Student: What surface does this nanobody cover on the reverse transcriptase/retrotransposon-derived RNase H-like domain-containing protein from Rhizoctonia solani?

Target: MDQKKIEAVTSWPTPKTVKQVQAFLGFVNYLRRFIPNFSSVARPLHNLTRKETTWSWGNLEEAAFQELKVLVTKLPVLIHSNPGLPYYLETDASGVAMGAILSQQGSDNQLHPIAYMSKLFSGAEGNYNTHNKELLAIIKALEEWRIFLEATDKPSRCLQTTAT

Starting nanobody, numbered sequentially rather than by an antibody scheme: EVQLVESGGGLVQPGGSLRLSCTASGMTFSDYLMGWYRQAPGNQRELAATIHSSGILIYADSVKGRFTISRDKNTVYLQMNSLKPEDTAVYYCHLFEYSGDEPPRDYWGQGTQVTVSS

The predicted pose of the binder on its target:
Amino acid sequence: MDQKKIEAVTSWPTPKTVKQVQAFLGFVNYLRRFIPNFSSVARPLHNLTRKETTWSWGNLEEAAFQELKVLVTKLPVLIHSNPGLPYYLETDASGVAMGAILSQQGSDNQLHPIAYMSKLFSGAEGNYNTHNKELLAIIKALEEWRIFLEATDKPSRCLQTTAT
Amino acid sequence: EVQLVESGGGLVQPGGSLRLSCTASGMTFSDYLMGWYRQAPGNQRELAATIHSSGILIYADSVKGRFTISRDKNTVYLQMNSLKPEDTAVYYCHLFEYSGDEPPRDYWGQGTQVTVSS
């Protein structure tokens, strides 16, 4: 991760307008694949950018802004992918969103993340039962990381966690 | 209407092998997961192995290196080697069809018993 980009986020002034919020979100979106639960954490700021929302910067917005800045400083060390090794896929689904981690086993025999993702379930998907949301999380992760998963000649492993 | 026809279960000694098969008819969506879940007595049904329509193979960590899933047209096979008593369960063929535009379709076979005992 580029240290100058991390410093730009941590020193970012508190937004005072919708356009300034959009600028911040646009910049940190570059880093979203490294931030677990990005969509949930960023929601109060995304809500300010909605067309019908009156500008209001309160405790929820300030907490979200500061939490994103903190998460940028805690970005995990990610490894480059090695298509000669199996991938491990971890997925999780909740009532509103899915998350996933793509990993490979390192020389220390530990799993090391290559990438993270999260997505909100779209309208009708939010109403699916728990089982369908867990399976949908798998499908969405396979779509996101298809380039990695199709490039290997090794079968992938799924370490599916309990849905909430 | 989708139909799933399973076969191949039975009784085997530890270290033995079995091969399950499941044939689907009536599939309508091009995106799917097809494979096997298993349920031991007193436990929740859990994924063992599944194939995505793209050909990507997915295994639960608990069957790592011992089970091999494969597909020939609309039939999936689960080759189970080095079987252990903890693999004893009812194995269900499972099909999950997804289009994005319609509710997903979720189908289960009747189940086939696999028993691994000394």

Tutor: It covers a helical face of the target, with hydrophobic Leu135, Leu136, Ile139 and Leu142 among polar neighbours, and a strand around Cys158. The binder's CDR1 and CDR3 loops meet the helical face, while CDR2 also runs along the strand. All structures and binding changes here come from a model evaluating predicted interfaces, not from measurements.

Student: What about substituting tyrosine in place of the binder's Ile58 and phenylalanine in place of Tyr59?

Tutor: This candidate ranks worse, so the start remains the working design. In CDR2, Tyr58 leaves target Leu142 for Gln160, and position 59 loses its backbone hydrogen bonds to the strand. The larger ring at 58 may disturb that pairing.

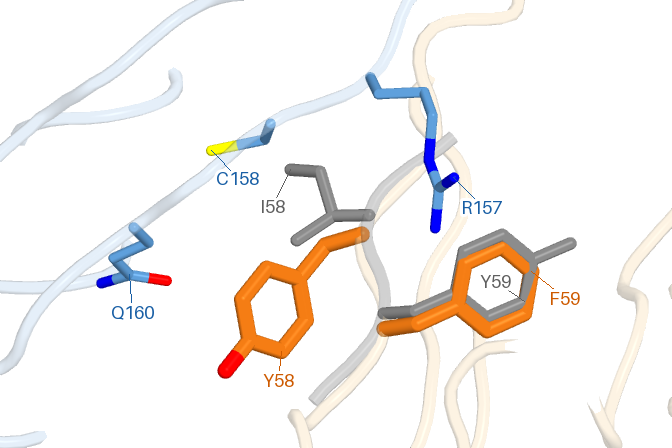
Tyr58 and Phe59 near target Arg157, Cys158 and Gln160, with the old binder overlaid: old side chains gray, new orange, target blue. Throughout, dashed lines are the polar contacts of just the one model drawn; the text counts only contacts that most of the models share.

Student: Arginine in place of Asp31 and tryptophan in place of Phe96?

Tutor: Predicted affinity increases, and both are kept. In CDR1, Arg31 turns repulsion from target Glu143 into a salt bridge. In CDR3, tryptophan's larger ring adds packing on target Leu136, and its NH offers a hydrogen bond to Asn132. Either substitution could be responsible.

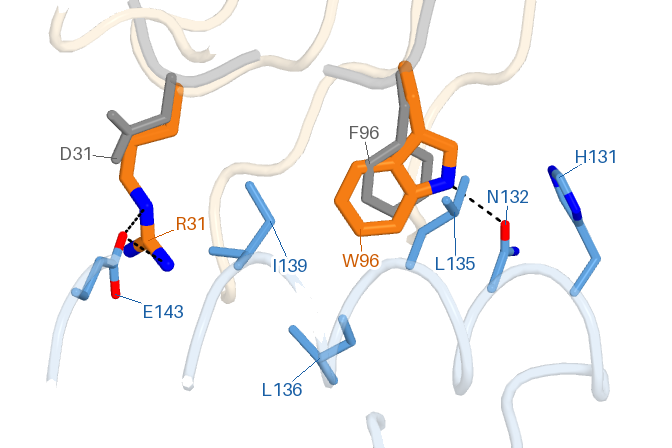
Trp96 and Arg31 with target Asn132, Leu136 and Glu143.

Student: Tyrosine in place of Arg31 and tryptophan in place of Ile56?

Tutor: The candidate ranks about the same and is set aside. The salt bridge disappears, while CDR2's Trp56 extends from target Leu149 to Arg157 and Cys158, perhaps compensating.

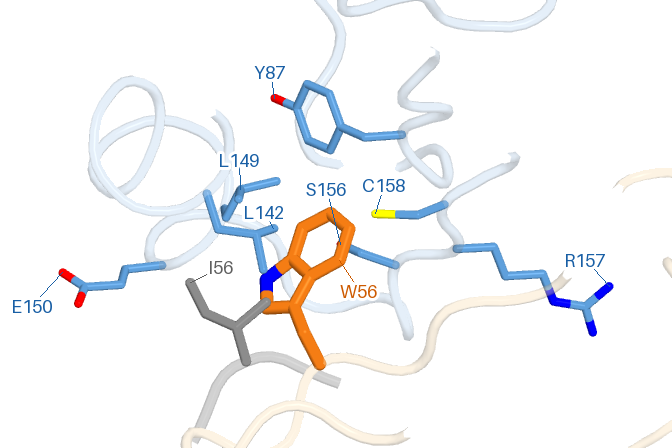
Trp56 near target Leu149, Arg157 and Cys158.

Student: Valine in place of Ile56 and glutamine in place of Tyr59?

Tutor: Predicted affinity holds level, so neither is kept. The shorter Val56 loses target Leu149, while Gln59 hydrogen-bonds to Arg157 and retains the backbone bond to Cys158. Strand pairing apparently needs no ring here.

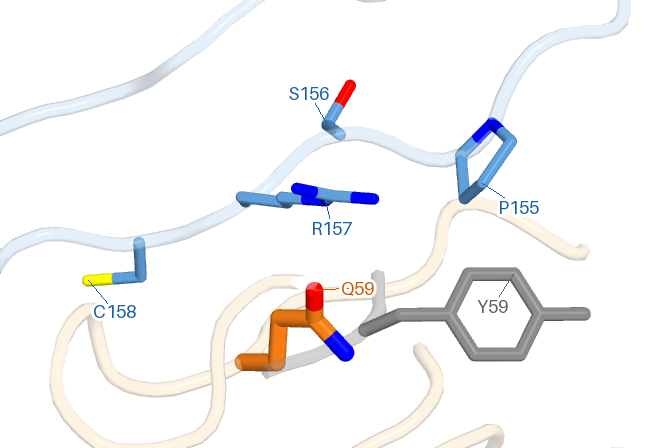
Gln59 beside target Arg157 and Cys158.

Student: Leucine in place of Ile58 and glutamate in place of Asp106?

Tutor: A predicted gain brings both into the working design. Leu58 shifts from target Leu142 and Leu159 to the strand at Ser156 through Cys158. CDR3's longer Glu106 keeps the hydrogen bond to target His131 and adds packing against it. Their contributions cannot be separated.

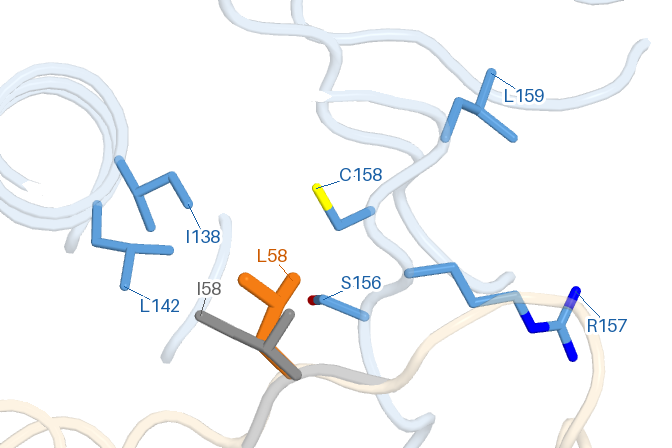
Leu58 near target Ser156, Arg157 and Cys158.

Student: Phenylalanine in place of Leu33, with tyrosines in place of Trp96 and Pro104?

Tutor: It ranks far worse and is dropped. The original residues cover the target from Tyr128 to Ile139. Reshaping them together may spoil the fit, but no reliable pose emerges to show how.

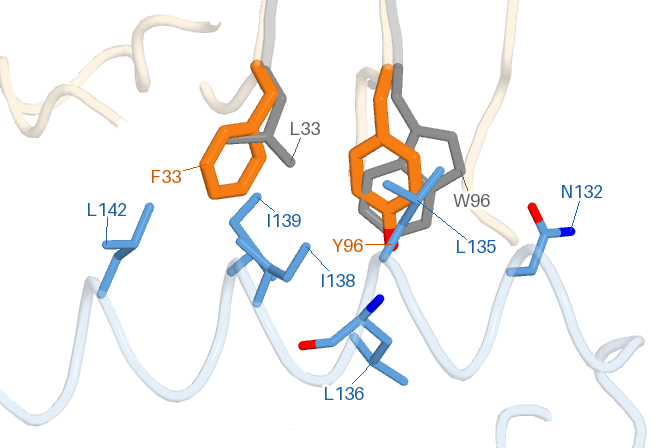
Tyr96 and Phe33, laid onto the earlier pose, near target Asn132 and Ile139.

Student: Tryptophan in place of Leu33 and valine in place of His52?

Tutor: The predicted loss is large, so both go. CDR1's Trp33 spreads onto target Leu135 and Ile138, but CDR2's Val52 gives up Leu142 and the hydrogen bond to Glu143. Binder Trp96 also loses target Ile139, and Tyr98 its bond to Glu125, suggesting that added bulk displaces neighbours.

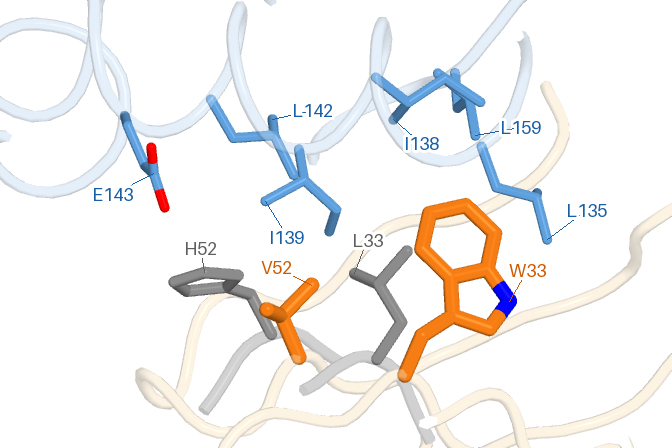
Trp33 and Val52 near target Leu135, Ile139 and Glu143.

Student: Tyrosine in place of Phe29 and serine in place of Glu102?

Tutor: The ranking hardly moves, and the working design stands. Neither ring at CDR1 position 29 engages the target steadily. CDR3's Ser102 turns a faint touch on target Tyr128 into a backbone hydrogen bond, without evident benefit.

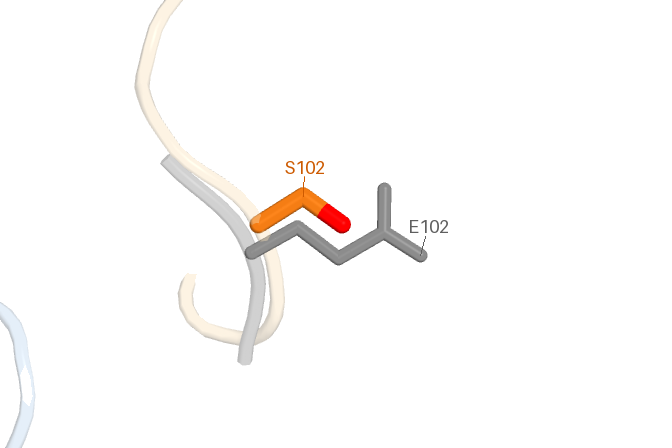
Ser102, with no target residue close enough to draw.

Student: Methionine in place of Ser54 and phenylalanine in place of Tyr59?

Tutor: Predicted affinity is essentially unchanged, so neither stays. CDR2's Met54 reaches target Glu143 and Arg146, while binder Ile56 trades Glu150 for Leu142. Phe59 preserves tyrosine's contacts this time, so the missing hydroxyl probably doesn't explain the earlier loss.

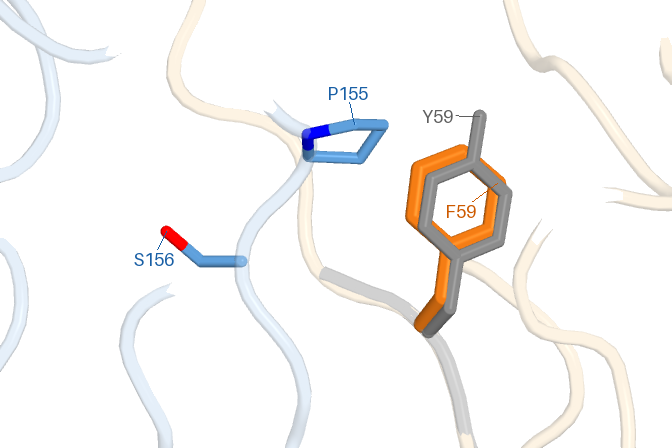
Phe59 beside target Pro155 and Ser156.

Student: Asparagine in place of Arg31, with alanines in place of Leu57 and Tyr59?

Tutor: This ranks better and becomes the working design. Ala57 gains a backbone hydrogen bond to target Ser156, and Ala59 keeps those to Ser156 and Cys158 while releasing Pro155. Small side chains may let the backbones settle together. Asn31 only grazes target Glu143, so the salt bridge seems dispensable.

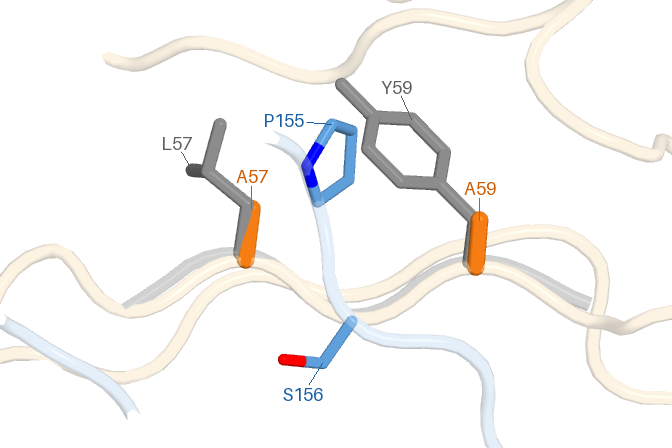
Ala59 and Ala57 beside target Pro155 and Ser156.

Student: Aspartate in place of Asn31 and phenylalanine in place of Leu33?

Tutor: Predicted affinity decreases, and neither is retained. Asp31 again puts negative charge near target Glu143. Phe33 adds target Leu135, but the pose shifts, taking binder Ile56 off Leu149 and Glu150. Repulsion, bulk or both could be responsible.

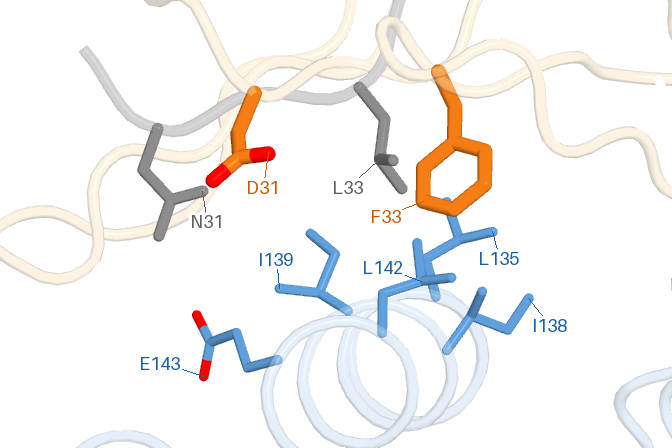
Phe33 and Asp31 near target Leu135, Ile139 and Glu143.

Student: Isoleucine in place of His52 and tyrosine in place of Trp96?

Tutor: That gives a predicted loss and is discarded. Ile52 adds target Ile139, but Tyr96 no longer reaches Leu136, and its hydrogen bond goes to Asn132's backbone. Tryptophan may fill this patch better, though the substitutions aren't separated.

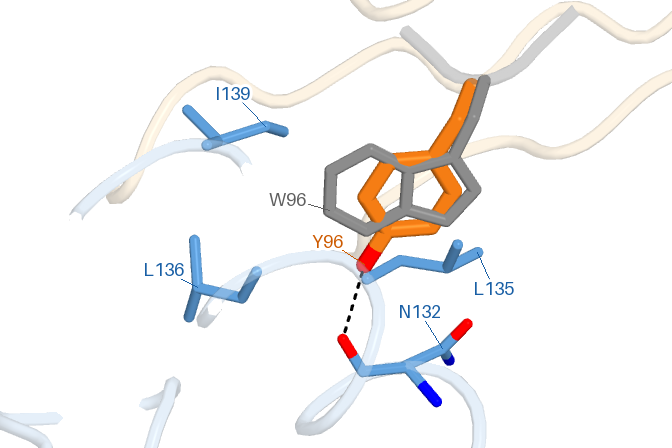
Tyr96 near target Asn132, Leu135, Leu136 and Ile139.

Student: Tryptophan in place of Ser54, valine in place of His94 and histidine in place of Pro104?

Tutor: Predicted affinity falls sharply, so all are dropped. Ser54 and CDR3's His94 have little target contact to lose, whereas Pro104 rests against target Tyr128 and Asn132. Its rigid ring may shape CDR3, but without a trustworthy pose the cause is unclear.

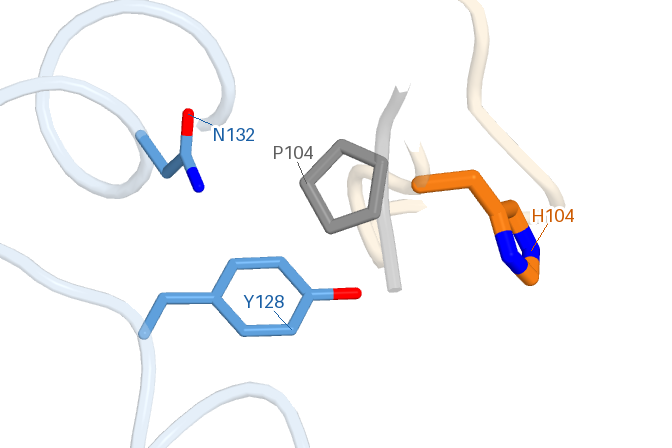
His104, laid onto the earlier pose, beside target Tyr128 and Asn132.

Student: Glycine in place of Asn31 and valine in place of Ala57?

Tutor: It ranks worse, leaving the working design intact. Gly31 makes no lasting contact, and Val57 loses the backbone bond to target Ser156, perhaps because its branched side chain fits awkwardly. Farther away, binder Tyr98 lets go of target Glu125 and Leu136.

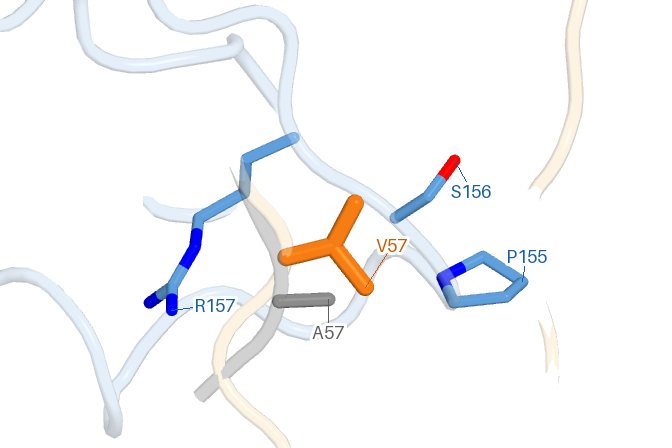
Val57 near target Pro155, Ser156 and Arg157.

Student: Glycine in place of Leu33 and tryptophan in place of Ile56?

Tutor: A large predicted loss rules this out, and no dependable pose forms. Leu33 covers target Ile138 and Ile139, and Ile56 covers Leu149 and Glu150. Since Trp56 appears in an earlier neutral candidate, stripping away leucine's hydrophobic side chain is the likelier cause.

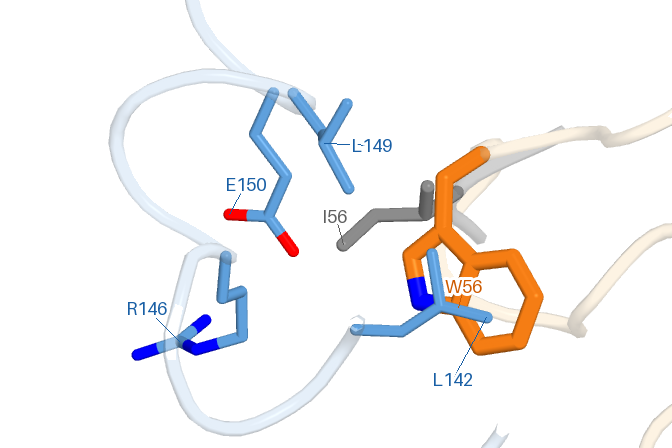
Trp56 near target Leu142, Arg146, Leu149 and Glu150.

Student: Leucine in place of Ala59 and glutamine in place of Tyr98?

Tutor: Predicted affinity decreases, so neither carries forward. Leu59 keeps the backbone bonds, pointing suspicion at CDR3's Gln98. It only brushes the target, whereas tyrosine hydrogen-bonds to Glu125 and lays its ring against Tyr128, Leu136 and Ile139.

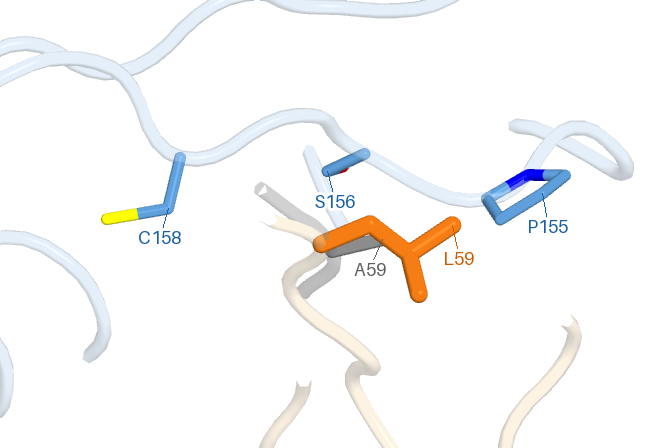
Leu59 beside target Pro155, Ser156 and Cys158.

Student: Isoleucine in place of Leu58, tyrosine in place of Ala59 and arginine in place of Trp96?

Tutor: The candidate ranks far worse and is discarded, with no credible pose. Ile58 and Tyr59 are tolerated in earlier designs, so Arg96 is the main suspect: it would put a charge where tryptophan covers target Leu135, Leu136 and Ile139.

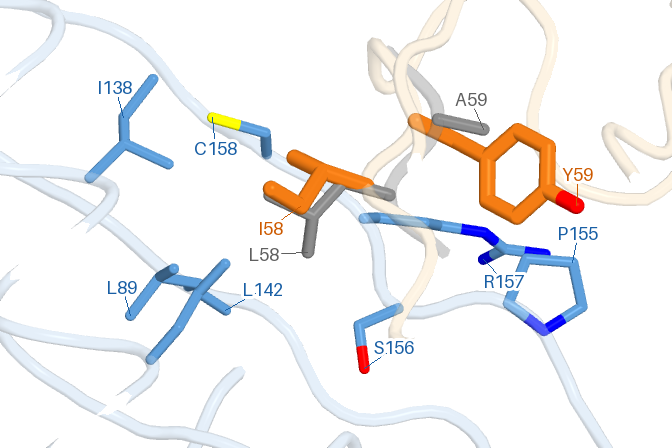
Ile58 and Tyr59, laid onto the earlier pose, near target Leu142, Ser156 and Cys158.

Student: Which design comes out best?

Tutor: The one carrying Asn31, Ala57, Leu58, Ala59, Trp96 and Glu106. It ranks far better than the start, with a moderately confident predicted interface.

Final nanobody: EVQLVESGGGLVQPGGSLRLSCTASGMTFSNYLMGWYRQAPGNQRELAATIHSSGIALAADSVKGRFTISRDKNTVYLQMNSLKPEDTAVYYCHLWEYSGDEPPREYWGQGTQVTVSS

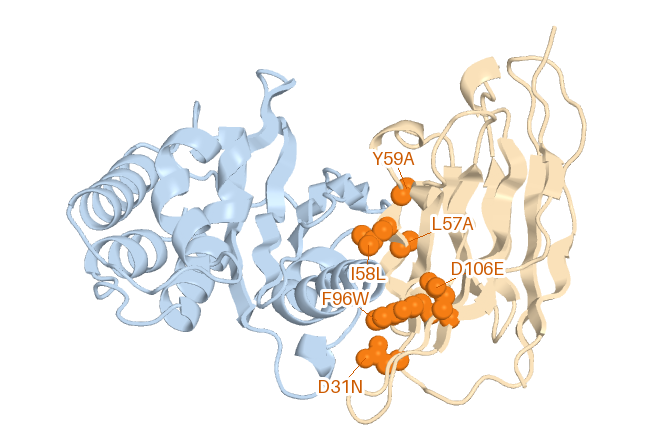
The final complex, with target pale blue, binder pale orange and side chains differing from the start as orange spheres.

Student: What does this target want from a binder?

Tutor: The predictions favor aromatics that both pack and hydrogen-bond on the helical face: binder Trp96 reaching target Asn132, and Tyr98 reaching Glu125. Around them, they favor binder Leu33 on target Ile138 and Ile139, His52 on Leu142, Pro104 on Tyr128 and Glu106 on His131.

Along the strand, they favor backbone pairing with target Ser156 and Cys158, with small residues at binder positions 57 and 59, although 59 accepts larger ones. Aliphatic side chains at 56 and 58 cover target Leu149 and Leu142.

They disfavor negative charge near target Glu143, rings or glycine at binder position 33, and replacing Trp96, Tyr98 or Pro104. Because the substitutions come in groups, each of these preferences remains an inference.